# Shaping a minibinder against an SMI1/KNR4 family protein

The target, an SMI1/KNR4 family protein from Eubacteriales: MWNKKLQEIKKMNAIFGEEINDGATEKDIQRFLEEIGDVISEEYLHPYINVLKRVNGLEFNGFILYGIDSTLLNNEPKQPINGFIDNNRVWHENEWQRKYIFFGDSNTSWYTYDLLTNKYYELDKPSGEIVDEFDNIDLLVDKLFGDALQ

The starting binder, a helical design of 72 residues: SILEFFVKSYNRVFNKFNEVKGMMTREDAEELERLFREFEEALNRGASLTELKAILKKIRRVLDPAEKKIPR

The site combines an exposed hydrophobic patch (the target's Met12, Phe16, Phe60 and Leu149) with polar loops around Asn61 and Asn107 and a helix bearing Asn87, Val90 and Trp91. The binder lays its first and third helices across this surface.

Every structure and binding outcome here comes from computation, not experiment. Each candidate is built on the best design so far, the baseline. Mutated residues are always the binder's, and the residues they contact are the target's.

## Along the two contacting helices

The first candidate, A66Q, replaces a third-helix alanine that grazes Asn87, Trp91 and Asp105. Predicted binding drops. The glutamine finds no steady partner, so its extra length apparently buys nothing.

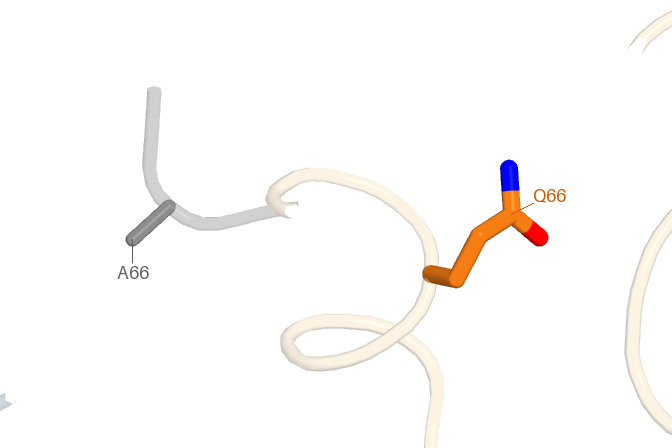
A66Q, with the old binder laid onto the new pose and no target residue near enough to draw; close-ups show old side chains gray, new ones orange and target residues blue. The close-ups each come from a single predicted structure, whose polar contacts are dashed; some don't hold up in repeat predictions, and the text doesn't count them.

K16D+A66N changes that alanine together with Lys16, a first-helix residue that rests on Asn107 and hydrogen-bonds to the Lys125 backbone. The pair is expected to weaken binding. The pose shifts, Asn66 meets Trp91, and Asp16 only brushes Thr108. A short acid cannot donate the lysine's hydrogen bond, which may contribute.

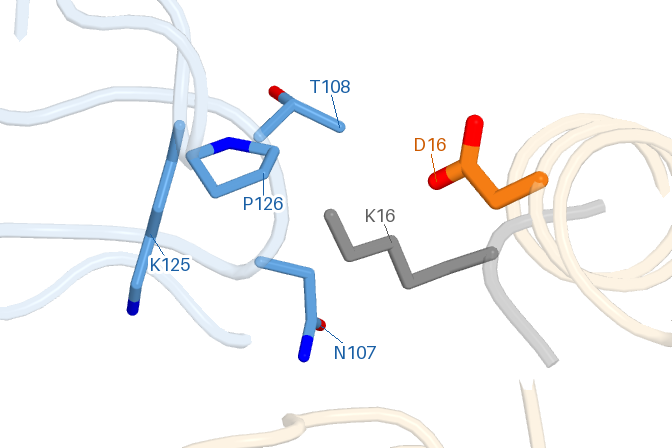
K16D beside the target's Asn107, Thr108, Lys125 and Pro126.

S9D+K16E+E67D alters Lys16 again, along with Ser9, which hydrogen-bonds to Asn61, and Glu67, which sits near the like-charged Glu59. Modelled binding is far below the baseline, and no reliable pose emerges. Added negative charge on an already acidic surface is a plausible cause.

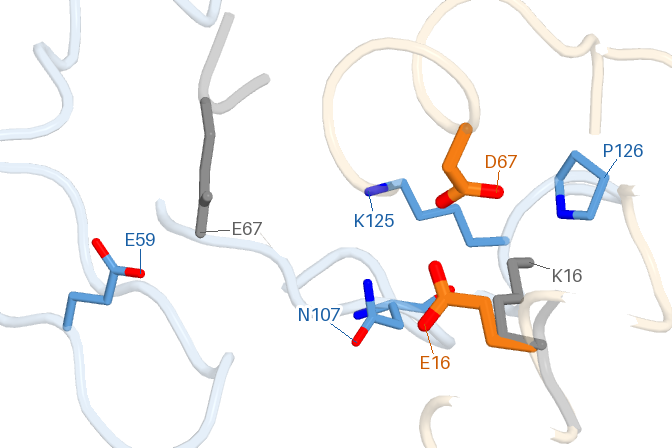
K16E and E67D laid onto the earlier pose, near the target's Glu59, Asn107, Lys125 and Pro126.

In F5M+F6Y+E19P, the original Phe5 nestles among Met12, Phe60, Asn61, Leu149 and Gln150, Phe6 leans on Phe16, and Glu19 skims Pro126. Binding falls steeply in the model. Met5 and Tyr6 still reach the hydrophobic patch, but the pose moves and the binder's Ser9 and Arg60 lose their hydrogen bonds to Asn61. Pro19 has no steady contact and could distort the first helix, though it is not tested alone.

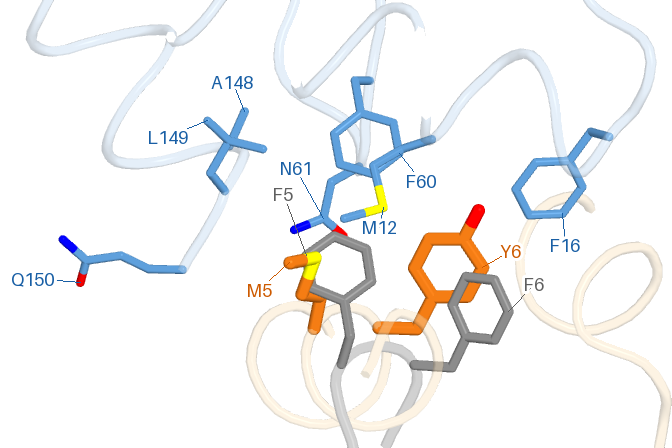
F5M and F6Y among the target's Met12, Phe16, Phe60, Asn61 and Leu149.

K16R+T50S+L63F combines the lysine at the Asn107 loop with two marginal residues, Thr50 by Phe16 and Leu63 by Asn107. It should make little predicted difference, and the baseline stays. Arg16 bonds to the Asn107 backbone, Phe63 settles against the same residue, and Ser50 remains peripheral. Arginine seems an adequate substitute, being another long, positive donor.

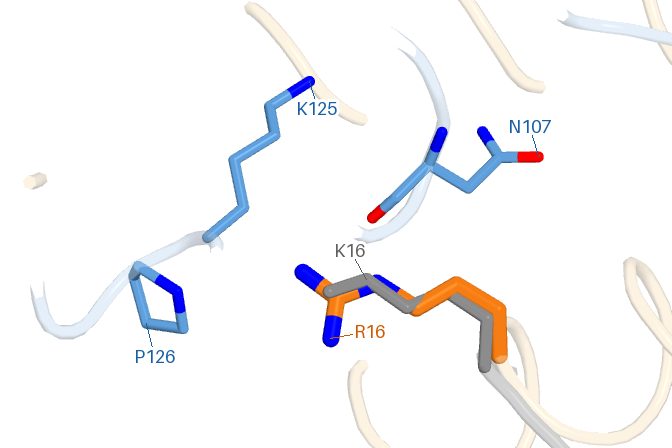
K16R with the target's Asn107, Lys125 and Pro126.

## The Asp105 region and the interface rim

D64R+R72V replaces Asp64, which faces the like-charged Asp105, and the terminal Arg72, which has no steady partner. Computed binding is stronger, and both mutations enter the baseline. Arg64 forms a salt bridge with Asp105, hydrogen-bonds to Asn82 and Asn87, and lies against the target's Ile64. Val72 touches Asn94, Trp96 and Pro126. Turning repulsion into attraction is an appealing explanation, but the valine may share the credit.

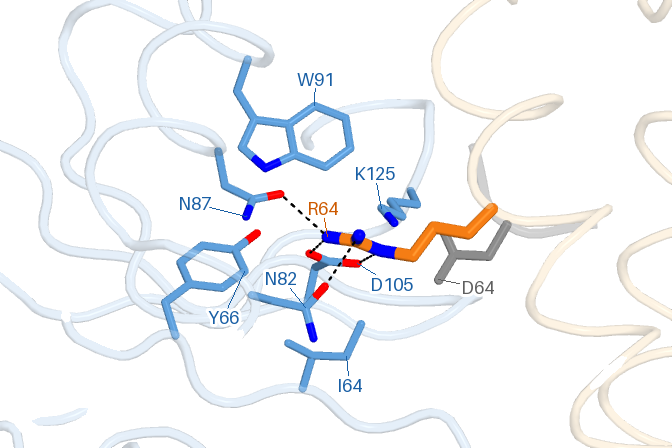
D64R with the target's Ile64, Asn82, Asn87 and Asp105.

K53H+R64S changes that new arginine and Lys53, which lies on Phe16 and pairs with Glu18. Predicted binding drops sharply. His53 keeps the Phe16 contact, and the binder's Lys57 takes over Glu18, but Ser64 reaches nothing consistently. The lost arginine network is therefore the likelier cause.

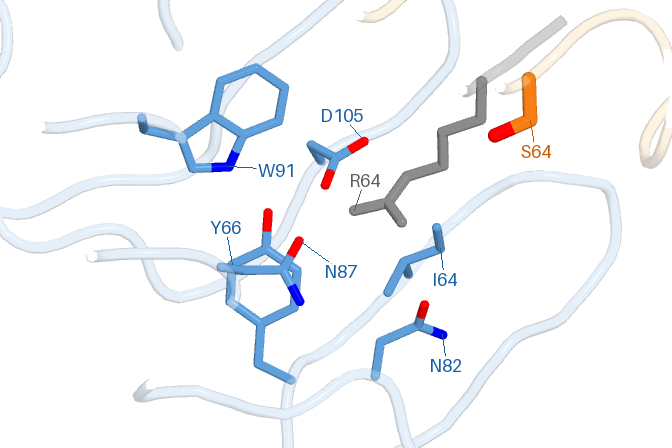
R64S with the target's Ile64, Asn82, Asn87 and Asp105.

K8Q changes a first-helix lysine that just reaches Gln150. Binding is expected to be no different, and the mutation is not kept. The glutamine is equally marginal, suggesting that the charge matters little here.

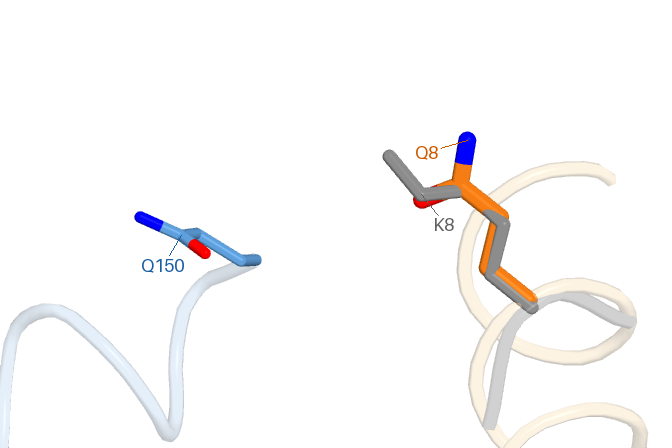
K8Q near the target's Gln150.

## Around the Asn107 loop

E67Q neutralizes a glutamate that, in the current baseline, hydrogen-bonds to Asn107 and forms a salt bridge with Lys125. Modelled binding is stronger, so this becomes the baseline. Gln67 gives up the salt bridge but fits against Asn107, bonding to both its side chain and its backbone. An amide can donate hydrogen bonds as well as accept them, which probably suits this loop better than a carboxylate does.

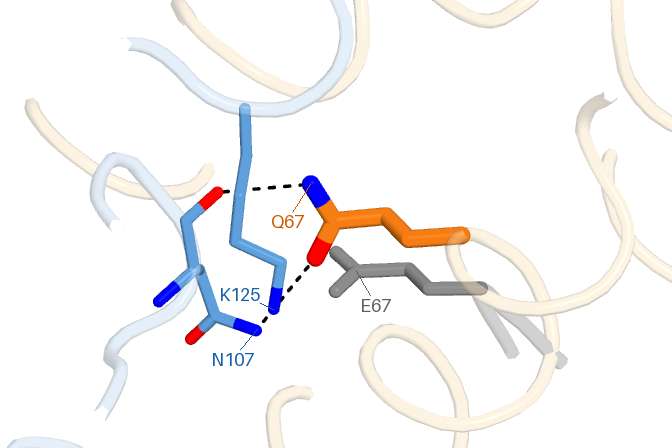
E67Q with the target's Asn107 and Lys125.

K16A+K68Y replaces two lysines. Lys16 now touches Thr108, pairs with Asp124 and bonds to the Lys125 backbone, while Lys68 lies across Val90 and Trp91. Binding declines in the model. Tyr68 keeps both neighbors, whereas Ala16 merely touches Asn107. Losing the polar links at position 16 is the more probable cause, consistent with the acidic substitutions there.

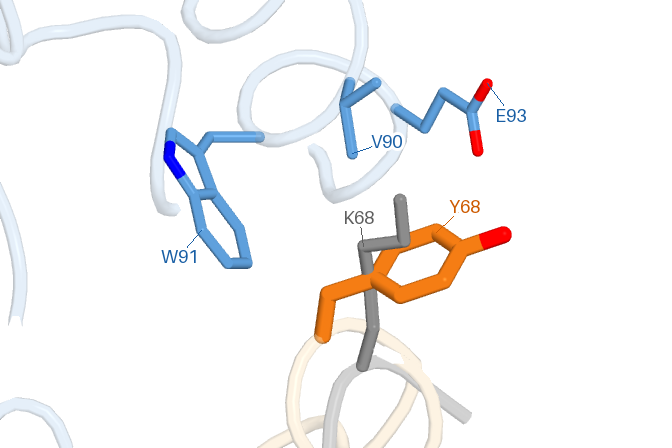
K68Y beside the target's Val90, Trp91 and Glu93.

## The hydrophobic patch and the binder's tail

T50I changes a threonine at the fringe of Phe16. It should leave predicted binding unchanged, and the baseline stands. Isoleucine hardly reaches the ring either, so its added hydrophobicity seems to go unused.

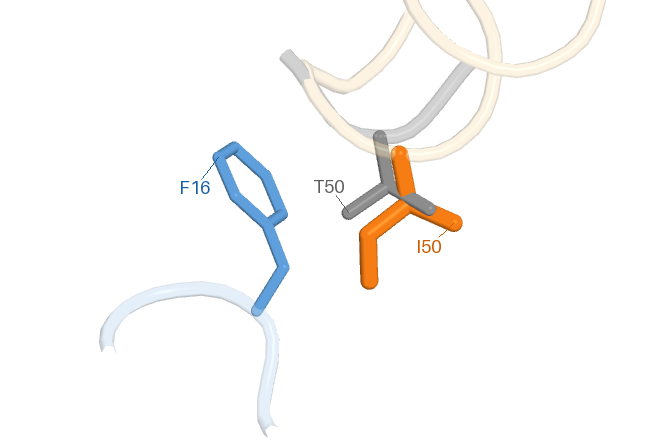
T50I near the target's Phe16.

F5M+L63M+P71R involves Phe5 in the Met12 and Phe60 patch, Leu63, now against Asn107, and Pro71, a tail residue without a steady partner. Computed binding exceeds the baseline, and all three are carried forward. Met5 keeps its predecessor's contacts except Leu149, Met63 loosens from Asn107, and Arg71 forms a salt bridge with Glu93. Elsewhere, the binder's Val13 meets Asn107 and its Met23 meets Pro126. The new charge pair may drive the gain, but nothing isolates it.

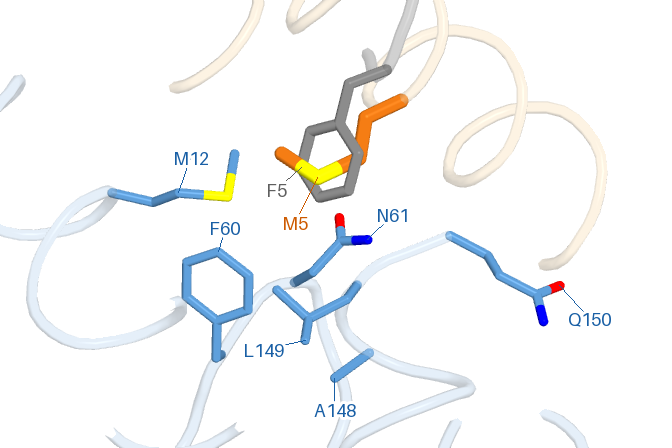
F5M among the target's Met12, Phe60, Asn61, Leu149 and Gln150.

F6D+M23P alters two first-helix contacts, Phe6 on Phe16 and Met23 on Pro126. Predicted binding drops. Neither replacement holds a partner, and the binder's Lys53 loses Glu18. Aspartate is a poor cover for an aromatic ring and proline can disturb a helix, so either could be responsible.

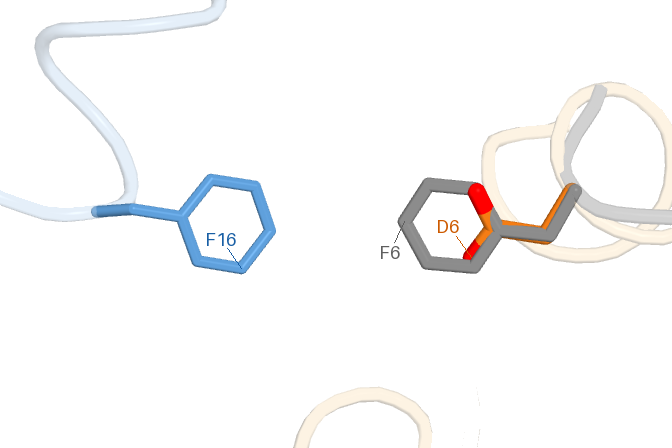
F6D beside the target's Phe16.

## The Asn61 and Gly62 turn

M5F+K53H+R60Q changes Met5 in the hydrophobic patch, Lys53 at Phe16 and Glu18, and Arg60, which lies over Asn61 and Gly62 and hydrogen-bonds to the former. Binding is expected to stay about the same, and the baseline is retained. Phe5 regains Leu149, His53 stays on Phe16, and the binder's Lys57 again picks up Glu18. Gln60 bonds to the backbone of Asn61 and Gly62, and its own backbone bonds to Asn107. These look like even trades.

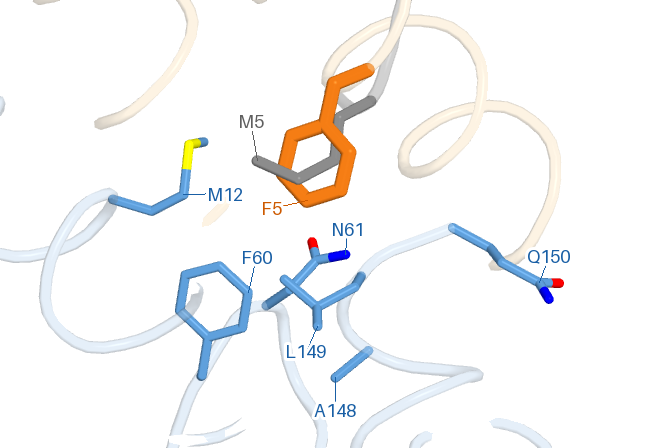
M5F among the target's Met12, Phe60, Asn61, Leu149 and Gln150.

I2R+R60T+V72Y replaces Ile2 on Phe16, Arg60 on the turn and Val72 on Pro126. Modelled binding is weaker than the baseline. Arg2 moves to Met12 and Tyr72 to Trp96, while Thr60 only skims Gly62 and Asn107. Threonine may be too short to bond to the turn, though the other mutations cloud that reading.

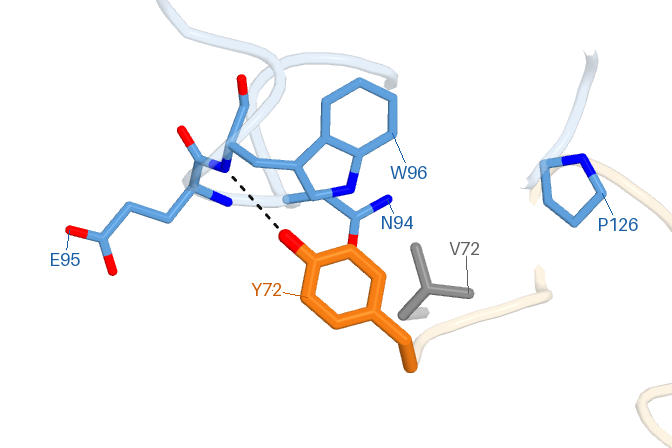
V72Y near the target's Asn94, Glu95, Trp96 and Pro126.

K53H+R60Q changes the lysine paired with Glu18 and the arginine bonded to Asn61, leaving Met5 in place. Binding holds steady in the model, so neither is adopted. His53 and Gln60 make the same contacts as before, with the binder's Lys57 covering Glu18. This suggests that methionine and phenylalanine serve about equally at position 5, and strengthens the case that R64S caused the earlier steep fall.

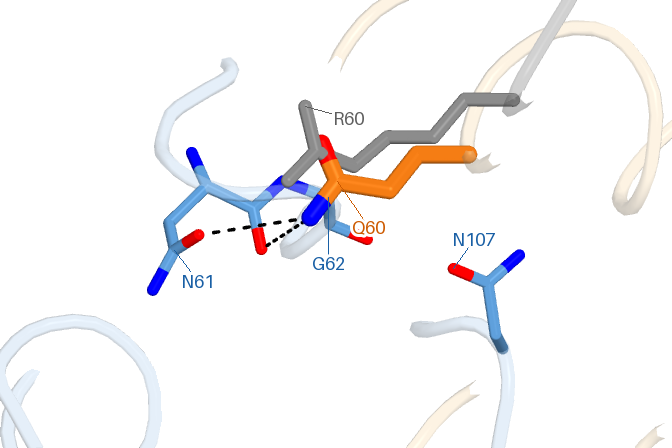
R60Q with the target's Asn61, Gly62 and Asn107.

R60P replaces only the arginine lying over Asn61 and Gly62. It is predicted to weaken binding. Pro60 scarcely meets Gly62 and Asn107, and the binder's Gln67 loses a hydrogen bond to Asn107. Proline cannot donate to the turn and may also strain the third helix.

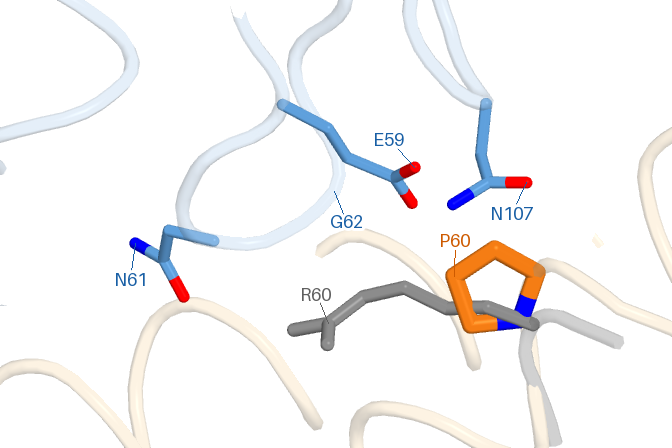
R60P near the target's Glu59, Asn61, Gly62 and Asn107.

T50N+R60Q changes the same arginine and Thr50, which by now has no steady contact. Computed binding is level with the baseline, which stays. Asn50 reaches Phe16 to no evident benefit, and Gln60 again bonds to the turn.

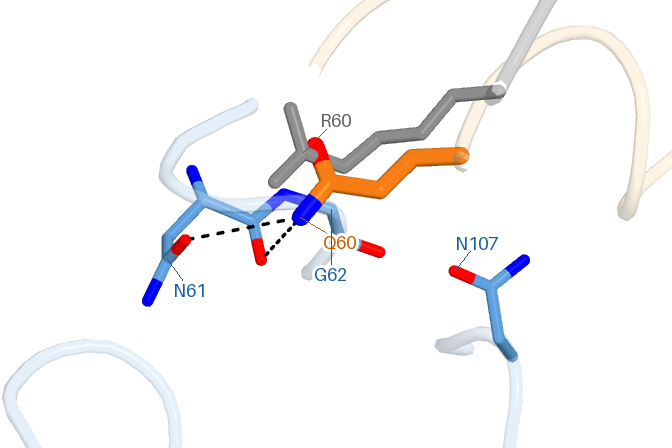
R60Q, in the T50N+R60Q candidate, with the target's Asn61, Gly62 and Asn107.

R60Q alone exchanges the arginine at Asn61 for an amide. Predicted binding holds steady, and the arginine is kept. Gln60 bonds to the backbone of Asn61 and Gly62, and the binder's Arg61 pairs with Glu59. Taken with threonine and proline, this implies that reach and hydrogen bonding matter more than charge at position 60.

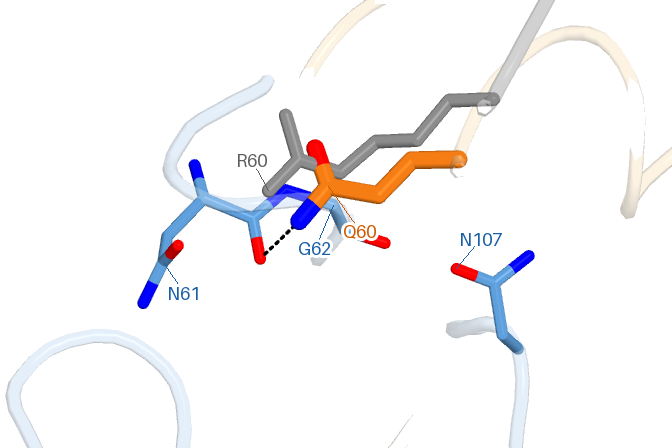
R60Q alone with the target's Asn61, Gly62 and Asn107.

## The resulting interface

The best design carries F5M+L63M+D64R+E67Q+P71R+R72V. It is predicted to bind far better than the starting design, with a confidently modelled interface.

Its sequence: SILEMFVKSYNRVFNKFNEVKGMMTREDAEELERLFREFEEALNRGASLTELKAILKKIRRVMRPAQKKIRV

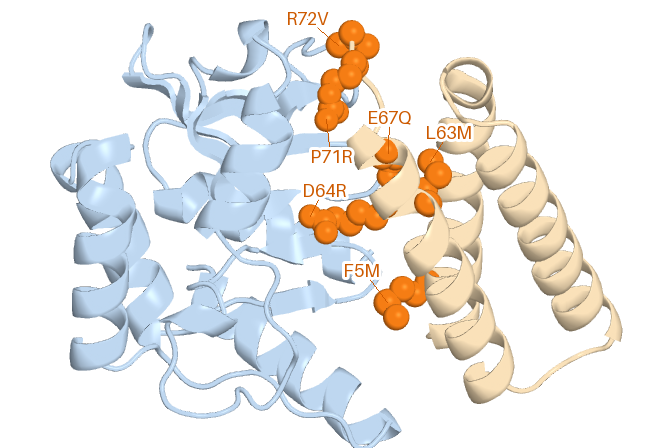
The final complex, with the target pale blue, the binder pale orange and side chains that differ from the start as orange spheres.

The predictions favor nonpolar cover for the target's hydrophobic patch: methionine or phenylalanine at binder position 5 over Met12 and Phe60, with Ile2 and Phe6 on Phe16. The binder's Val20, Met23, Ile70 and Val72 similarly gather around the target's Pro126.

The polar surface favors long hydrogen-bond donors. That means arginine at binder position 64 for Asp105, Asn82 and Asn87, glutamine at 67 for Asn107, and lysine or arginine at 16 for the loops around Asn107 and Asp124. Position 60 takes arginine or glutamine for the Asn61 turn, which the binder's Ser9 also engages, and arginine at 71 complements Glu93. Binder positions 8, 50 and 53 appear tolerant of the changes tried.

The models argue against new acids on the binding face, short side chains at 16, 60 or 64, amides in place of Ala66, and prolines within the contacting helices. Several of these lessons rest on combined mutations, and all remain predictions.